# Antibody variants against a glutaredoxin domain-containing protein

Target, a glutaredoxin domain-containing protein: MAKVIMYTTVTCPFCKMQKDYLNSKNIQFSEILVDENPDEAQKMIEISGQMGVPFTIITKDNGLQENILGFDKARIDAALGLANSE

Starting antibody Fv, numbered sequentially along each chain: VH: QVQLVQSGAEVKKPGSSVKVSCKASGYTFKNSDIEWVRQAPGQGLEWMGIIFPLVGQIDYNQRFKGRVTITADESTSTAYMELSSLRSEDTAVYYCARAKVIGPPDDDLWGQGTLVTVSS VL: DIVMTQTPLSLSVTPGQPASISCRSSQSLLDDDGDLILHWYLQKPGQSPQLLIYEASNRASGVPDRFSGSGSGTDFTLKISRVEAEDVGVYYCMQLLETPYTFGQGTKLEIK

Co-folded model of the target and the binder:
């Protein structure tokens, strides 16, 4: 089962869109609020090289990680195996 | 020093288009959202849409669907809002605004506003 | 769309007296994390809006402590404990729970 970690802020419309999407597909995820957690904000910056949210780390069952900046539905679907192929 | 500077006032005829610019300086443009809000004379505030410039993701107020286009140019740190098929009701001051991303959302940054007058 | 309703639409206040502005949303503004996603703005004459209160009850940077916000669910209040001359302008509540983001109609505060 893939693990989904999402870095967000409280007032982030694309974060809300992504959470709504994942919930609609019954995908569990962990949310890290960087406006409330300075140490986690620093970790996000070190991993992603940037300060924007949402930033999502998907760890697949094979251990490969997909790092996704913004609400990129196509990449999320591909990483989680959700979309119709083609 | 940290600021959003908008393009100057415009007078337009009904049926035409207007493109308002919003140039950011003093902070890293690509990592913050830019929102557009308008205000007709003597009236309240109306949210038009938002863009995340780093990836170009956009959400529009459906009220303006088909007439508003929001874009961003990272190379010039400039966001744009274009409103087409102008009507007299579109006469308003148009604002851009940035939301702080890291830390509590305890401040904001607004452009000075751009008056667009639509008259025949 | 979430409808935001402000009352009153105008206030005339003697300096030093309190003021209170109400904002009601058509649905709860409580998000999944337990935060109330409502902001208050002041637009002074001839100026851009400025943030006063974020997430219902938190004062924005530089806002005097005579401003306070409270609320729950669908009912929100902005209070000014002692109105000063620089407080004149139009006050707006804004929900940021879901797009399109929406404002109340505004409450104009004037000095008597």

All structures and changes in binding described here are computed predictions, with no measurement to confirm them.

## 1. H:I102K

Q: In heavy-chain loop CDR-H3, H:I102 rests against target residues V34, A41 and M51 (only antibody residues carry H: or L:). What does H:I102K do?

A: The variant ranks lower, so the starting design remains the baseline, the best so far. The complex cannot be modelled reliably, but a charged lysine probably suits this nonpolar patch poorly.

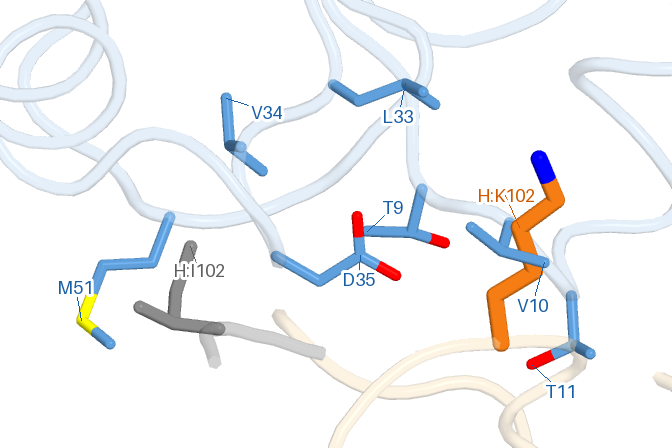
H:I102K overlaid on the baseline pose near target V34 and M51, with the old side chain gray, the new one orange and target residues blue. Throughout, dashed lines are the polar contacts of just the one model drawn; the text goes by what most predictions agree on, which may be fewer bonds.

## 2. H:N31R

Q: H:N31, in CDR-H1, contacts target M51. How does H:N31R fare?

A: It is predicted to weaken binding and is set aside. No dependable structure emerges, though arginine's length and charge may be hard to accommodate beside the methionine.

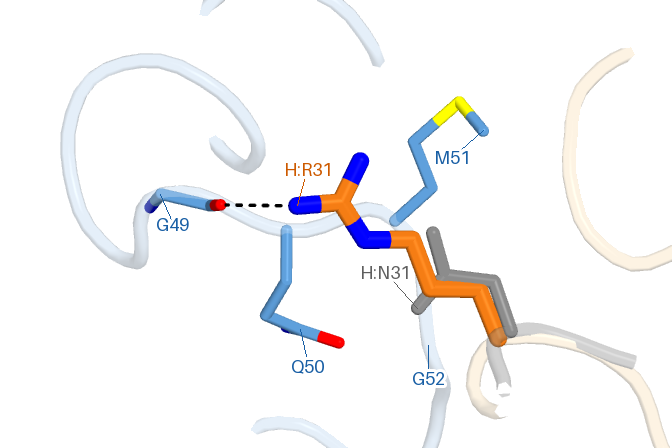
H:N31R beside target G49, Q50, M51 and G52.

## 3. H:I102S

Q: What if H:I102S puts a small residue in place of the isoleucine touching target V34, A41 and M51?

A: This ranks worse, and isoleucine stays. The new contacts are uncertain. Since both serine and lysine fall short, the patch seems to prefer a substantial hydrophobic side chain.

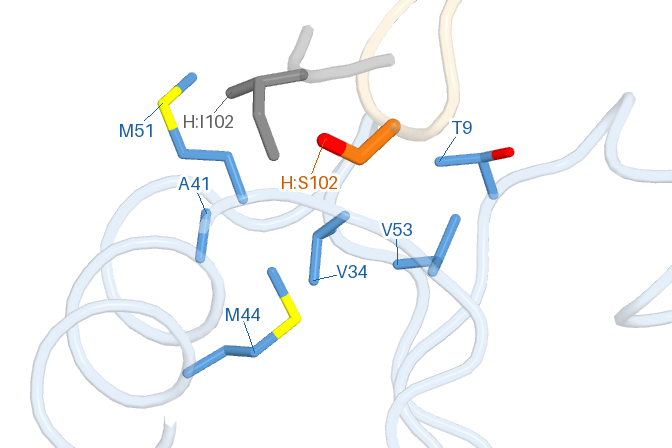
H:I102S overlaid on the baseline pose near target V34, A41 and M51.

## 4. L:E98P

Q: In light-chain loop CDR-L3, L:E98 lies against target K16. What follows from L:E98P?

A: The mutation is predicted to be tolerated, leaving the baseline as it is. Proline only grazes K16, which suggests that neither the glutamate's charge nor its closer contact contributes much.

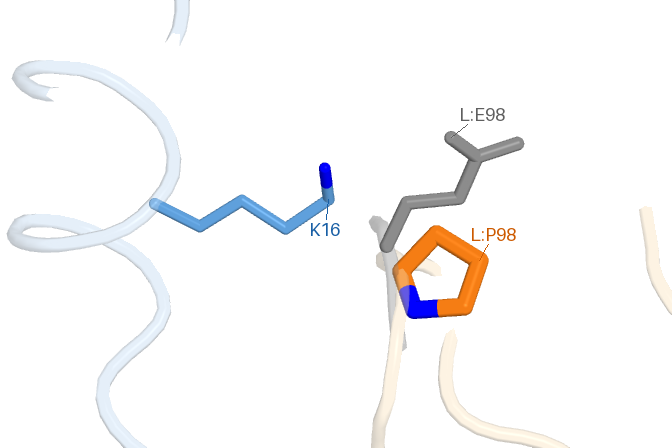
L:E98P next to target K16.

## 5. H:L54Y

Q: H:L54, in CDR-H2, meets target Q50 and L69. How does H:L54Y compare?

A: It ranks about level, and leucine is retained. Tyrosine meets the same residues, so either an aliphatic or an aromatic side chain appears able to cover this surface.

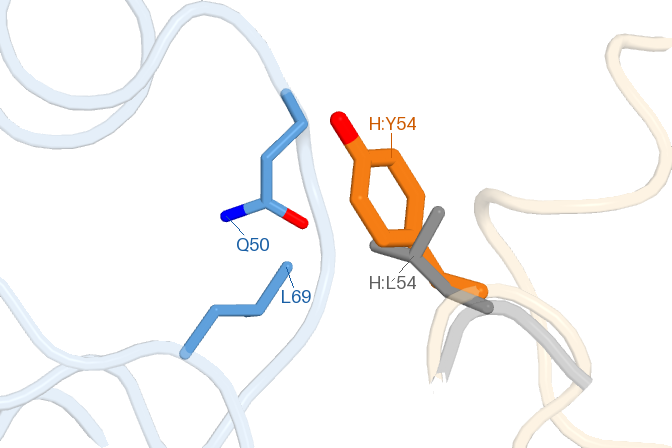
H:L54Y with target Q50 and L69.

## 6. L:E98W

Q: L:E98W replaces the glutamate beside target K16 with tryptophan. What is the effect?

A: The change is predicted to be damaging and is dropped. The model gives no trustworthy placement. Because proline is tolerated here, tryptophan's bulk is a likelier cause than the lost charge.

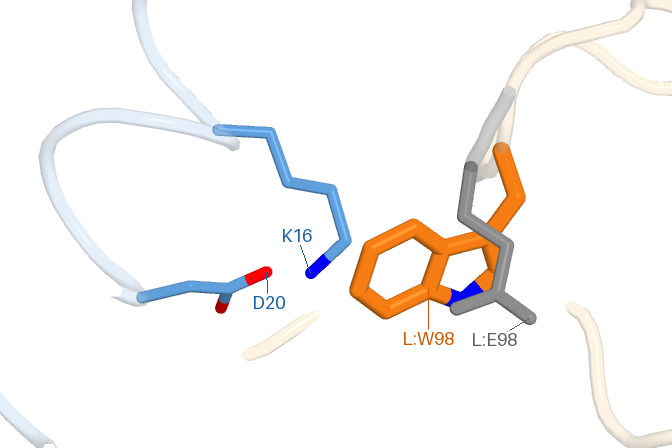
L:E98W near target K16 and D20.

## 7. H:D59E

Q: H:D59, in CDR-H2, sits against target M17. Does lengthening it through H:D59E matter?

A: The ranking is essentially unchanged, so aspartate stays. Glutamate keeps the charge and only brushes target F14 and M17, apparently gaining nothing from its extra reach.

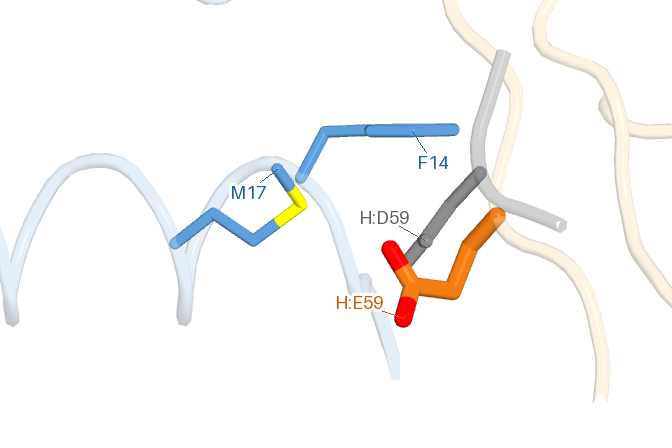
H:D59E beside target F14 and M17.

## 8. H:D33W

Q: H:D33, in CDR-H1, makes only glancing contact with target P13 and F14. What happens with H:D33W?

A: It is predicted to strengthen binding and becomes the baseline. Tryptophan settles against target C12, F14 and V53. Its broad ring plausibly buries a hydrophobic surface that the short, charged aspartate leaves poorly covered.

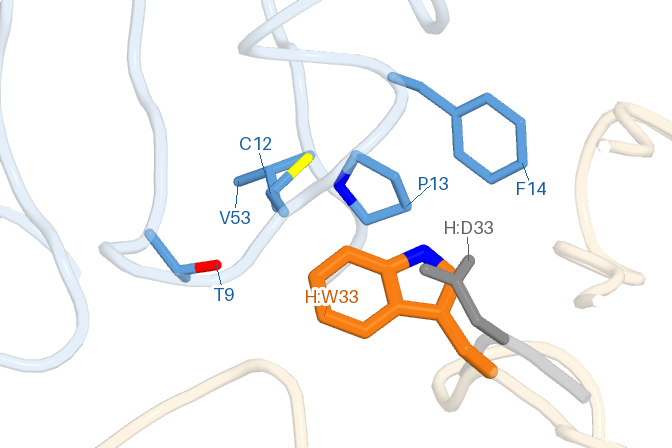
H:D33W among target C12, P13, F14 and V53.

## 9. H:Q57F

Q: H:Q57, in CDR-H2, touches target F14, G70 and F71 and hydrogen-bonds to the F71 backbone. How does H:Q57F do?

A: It ranks far lower than the baseline carrying H:D33W and is discarded. The binding arrangement is unresolved. Although the neighbours include aromatic rings, a phenylalanine side chain cannot supply the hydrogen bond, which may explain the drop.

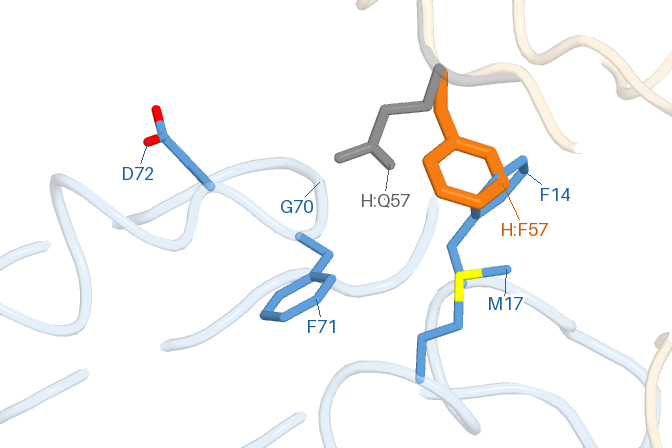
H:Q57F overlaid on the baseline pose near target F14, G70 and F71.

## 10. H:Q57L

Q: H:Q57L exchanges the glutamine bonded to target F71 for a residue of similar size. What results?

A: Binding is predicted to weaken greatly, and glutamine remains. The contacts cannot be assigned with confidence. Leucine adds little bulk, so the missing polar amide looks more important than crowding.

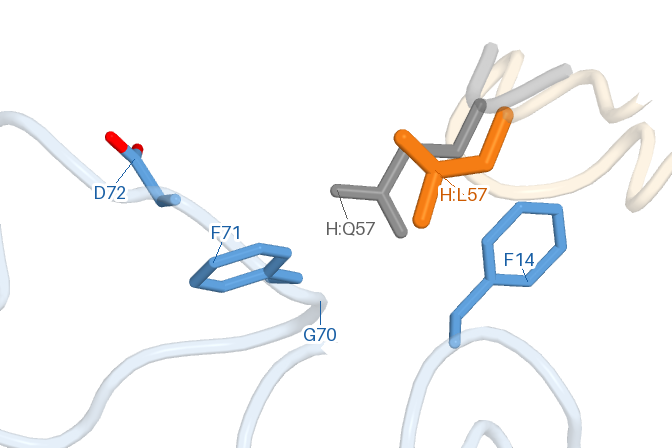
H:Q57L with target F14, G70, F71 and D72.

## 11. H:Q57W

Q: What about H:Q57W, at the same contact with target F14, G70 and F71?

A: This variant ranks far worse and is not kept. It yields no reliable complex. Tryptophan can donate a hydrogen bond, but its large, rigid ring probably cannot reproduce the amide's geometry.

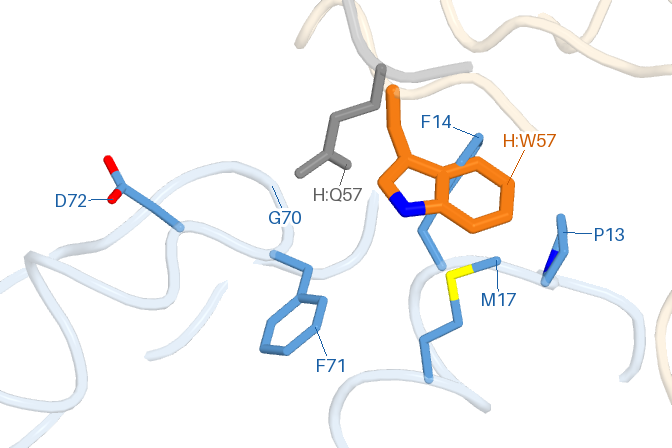
H:Q57W overlaid on the baseline pose near target F14, M17 and F71.

## 12. H:Q57N

Q: H:Q57N shortens the side chain that reaches target F14, G70 and F71 by one carbon. Where does it rank?

A: It ranks higher and joins H:D33W in the baseline. Asparagine gives up G70 but still touches F14 and F71 and keeps the backbone hydrogen bond. Elsewhere, H:N31 loses contact with target M51, H:I102 with A41, and L:E55 with V10. A shorter amide may make the same bond while sacrificing less flexibility, and the lower-ranked replacements here all lack an amide.

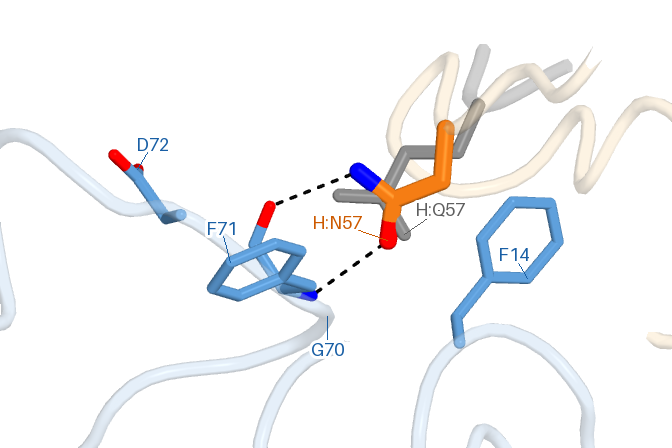
H:Q57N beside target F14, G70 and F71.

## 13. H:F52V

Q: The ring of H:F52, in CDR-H2, lies against target F14, G52 and V53. What does H:F52V change?

A: The mutation is predicted to be damaging, so the baseline holds. Valine reaches only F14. H:N31 regains target M51, H:I102 regains A41 and L:D33 forms a salt bridge with K19, but these apparently do not offset the lost ring.

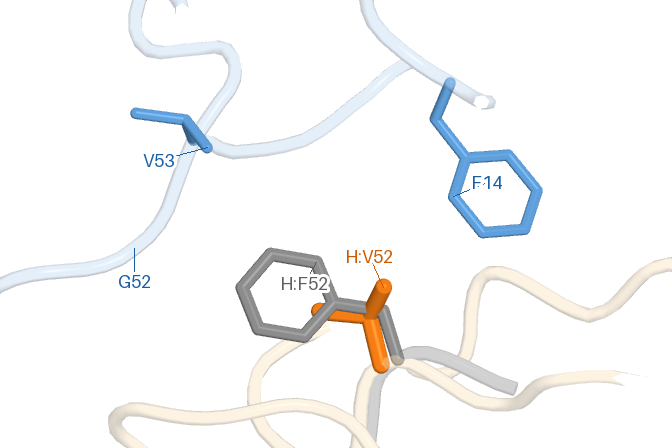
H:F52V with target F14, G52 and V53.

## 14. H:V101F

Q: H:V101, in CDR-H3, lightly skims target T9, M51 and V53. How does H:V101F fare?

A: It ranks lower, and valine is kept. The new ring contacts target M51 and G52, while H:F52 gains G70 and loses V53. The added bulk may disturb neighbouring packing, although the contacts alone do not settle the cause.

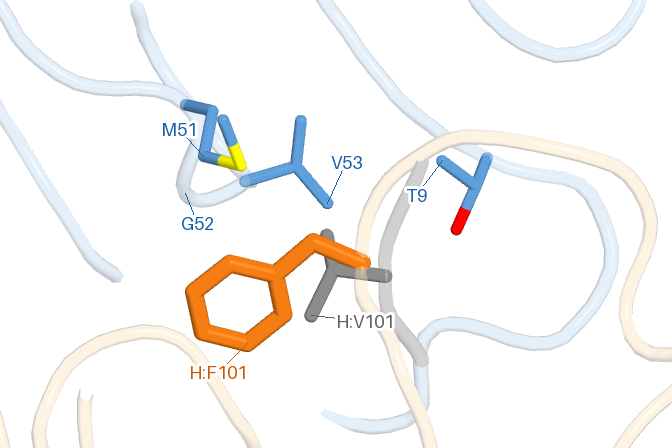
H:V101F near target T9, M51, G52 and V53.

## 15. H:F52I

Q: H:F52I puts isoleucine where phenylalanine meets target F14, G52 and V53. What is the outcome?

A: Weaker binding is predicted, and phenylalanine stays. Isoleucine retains only F14, while H:W33 picks up target T11 and L:Y101 picks up P13. As with valine, hydrophobicity seems insufficient without the ring's reach and flat face.

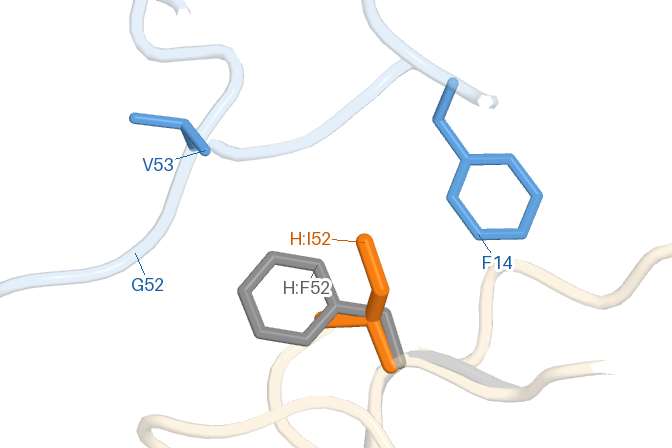
H:F52I beside target F14, G52 and V53.

## 16. H:I58V

Q: H:I58, in CDR-H2, hardly reaches target F14. What comes of trimming a methyl group with H:I58V?

A: The mutation is predicted to be highly advantageous and enters the baseline. Valine itself only grazes target F14 and M17. In CDR-H1, however, H:K30 now touches target Q50 and hydrogen-bonds to the G49 backbone, and H:N31 bonds to the M51 backbone. L:D33 is no longer close to the like-charged target E31, while H:W33 and H:I50 lose contact with P13. Valine's own contacts do not explain the gain, which may come from a shift in how the antibody sits.

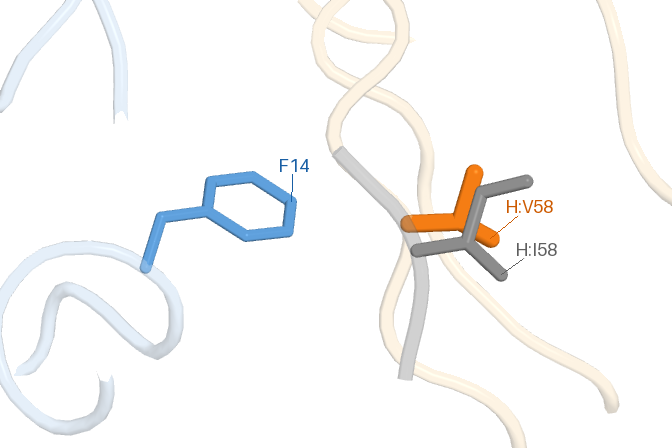
H:I58V near target F14.

## The best design and what the target favors

The best design overall carries H:D33W + H:Q57N + H:I58V. It ranks far higher than the start, and its interface is modelled with confidence.

Final sequence: VH: QVQLVQSGAEVKKPGSSVKVSCKASGYTFKNSWIEWVRQAPGQGLEWMGIIFPLVGNVDYNQRFKGRVTITADESTSTAYMELSSLRSEDTAVYYCARAKVIGPPDDDLWGQGTLVTVSS VL: DIVMTQTPLSLSVTPGQPASISCRSSQSLLDDDGDLILHWYLQKPGQSPQLLIYEASNRASGVPDRFSGSGSGTDFTLKISRVEAEDVGVYYCMQLLETPYTFGQGTKLEIK

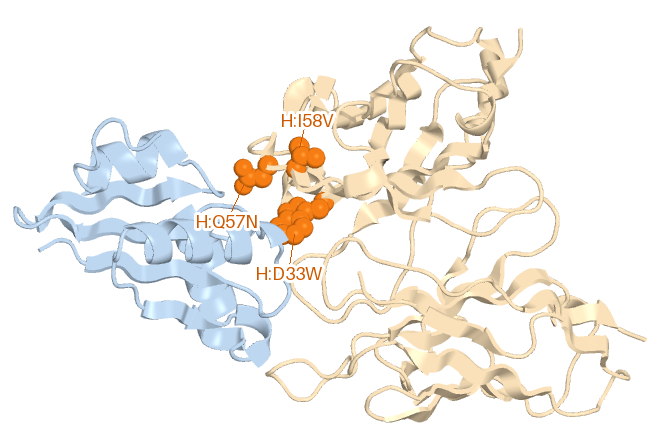
The whole final complex, with the target pale blue, the antibody pale orange and side chains that differ from the start as orange spheres.

The predictions favor an interface carried mainly by the heavy chain. Aromatic rings suit H:33 and H:52, where tryptophan and phenylalanine cover the surface around target F14 and V53. Hydrophobic isoleucine suits H:102, against target V34 and M51. At H:57 the preference is for an amide that bonds to the target F71 backbone, with asparagine ahead of glutamine. Valine is favored over isoleucine at H:58, probably indirectly, and comes with hydrogen bonds from H:K30 and H:N31 to the target backbone.

There is some latitude for tyrosine at H:54, glutamate at H:59 and proline at L:98. The predictions argue against lysine or serine at H:102, smaller branched residues at H:52, and the added bulk of H:N31R, H:V101F or L:E98W. They argue most strongly against replacing the amide at H:57 with a hydrophobic side chain.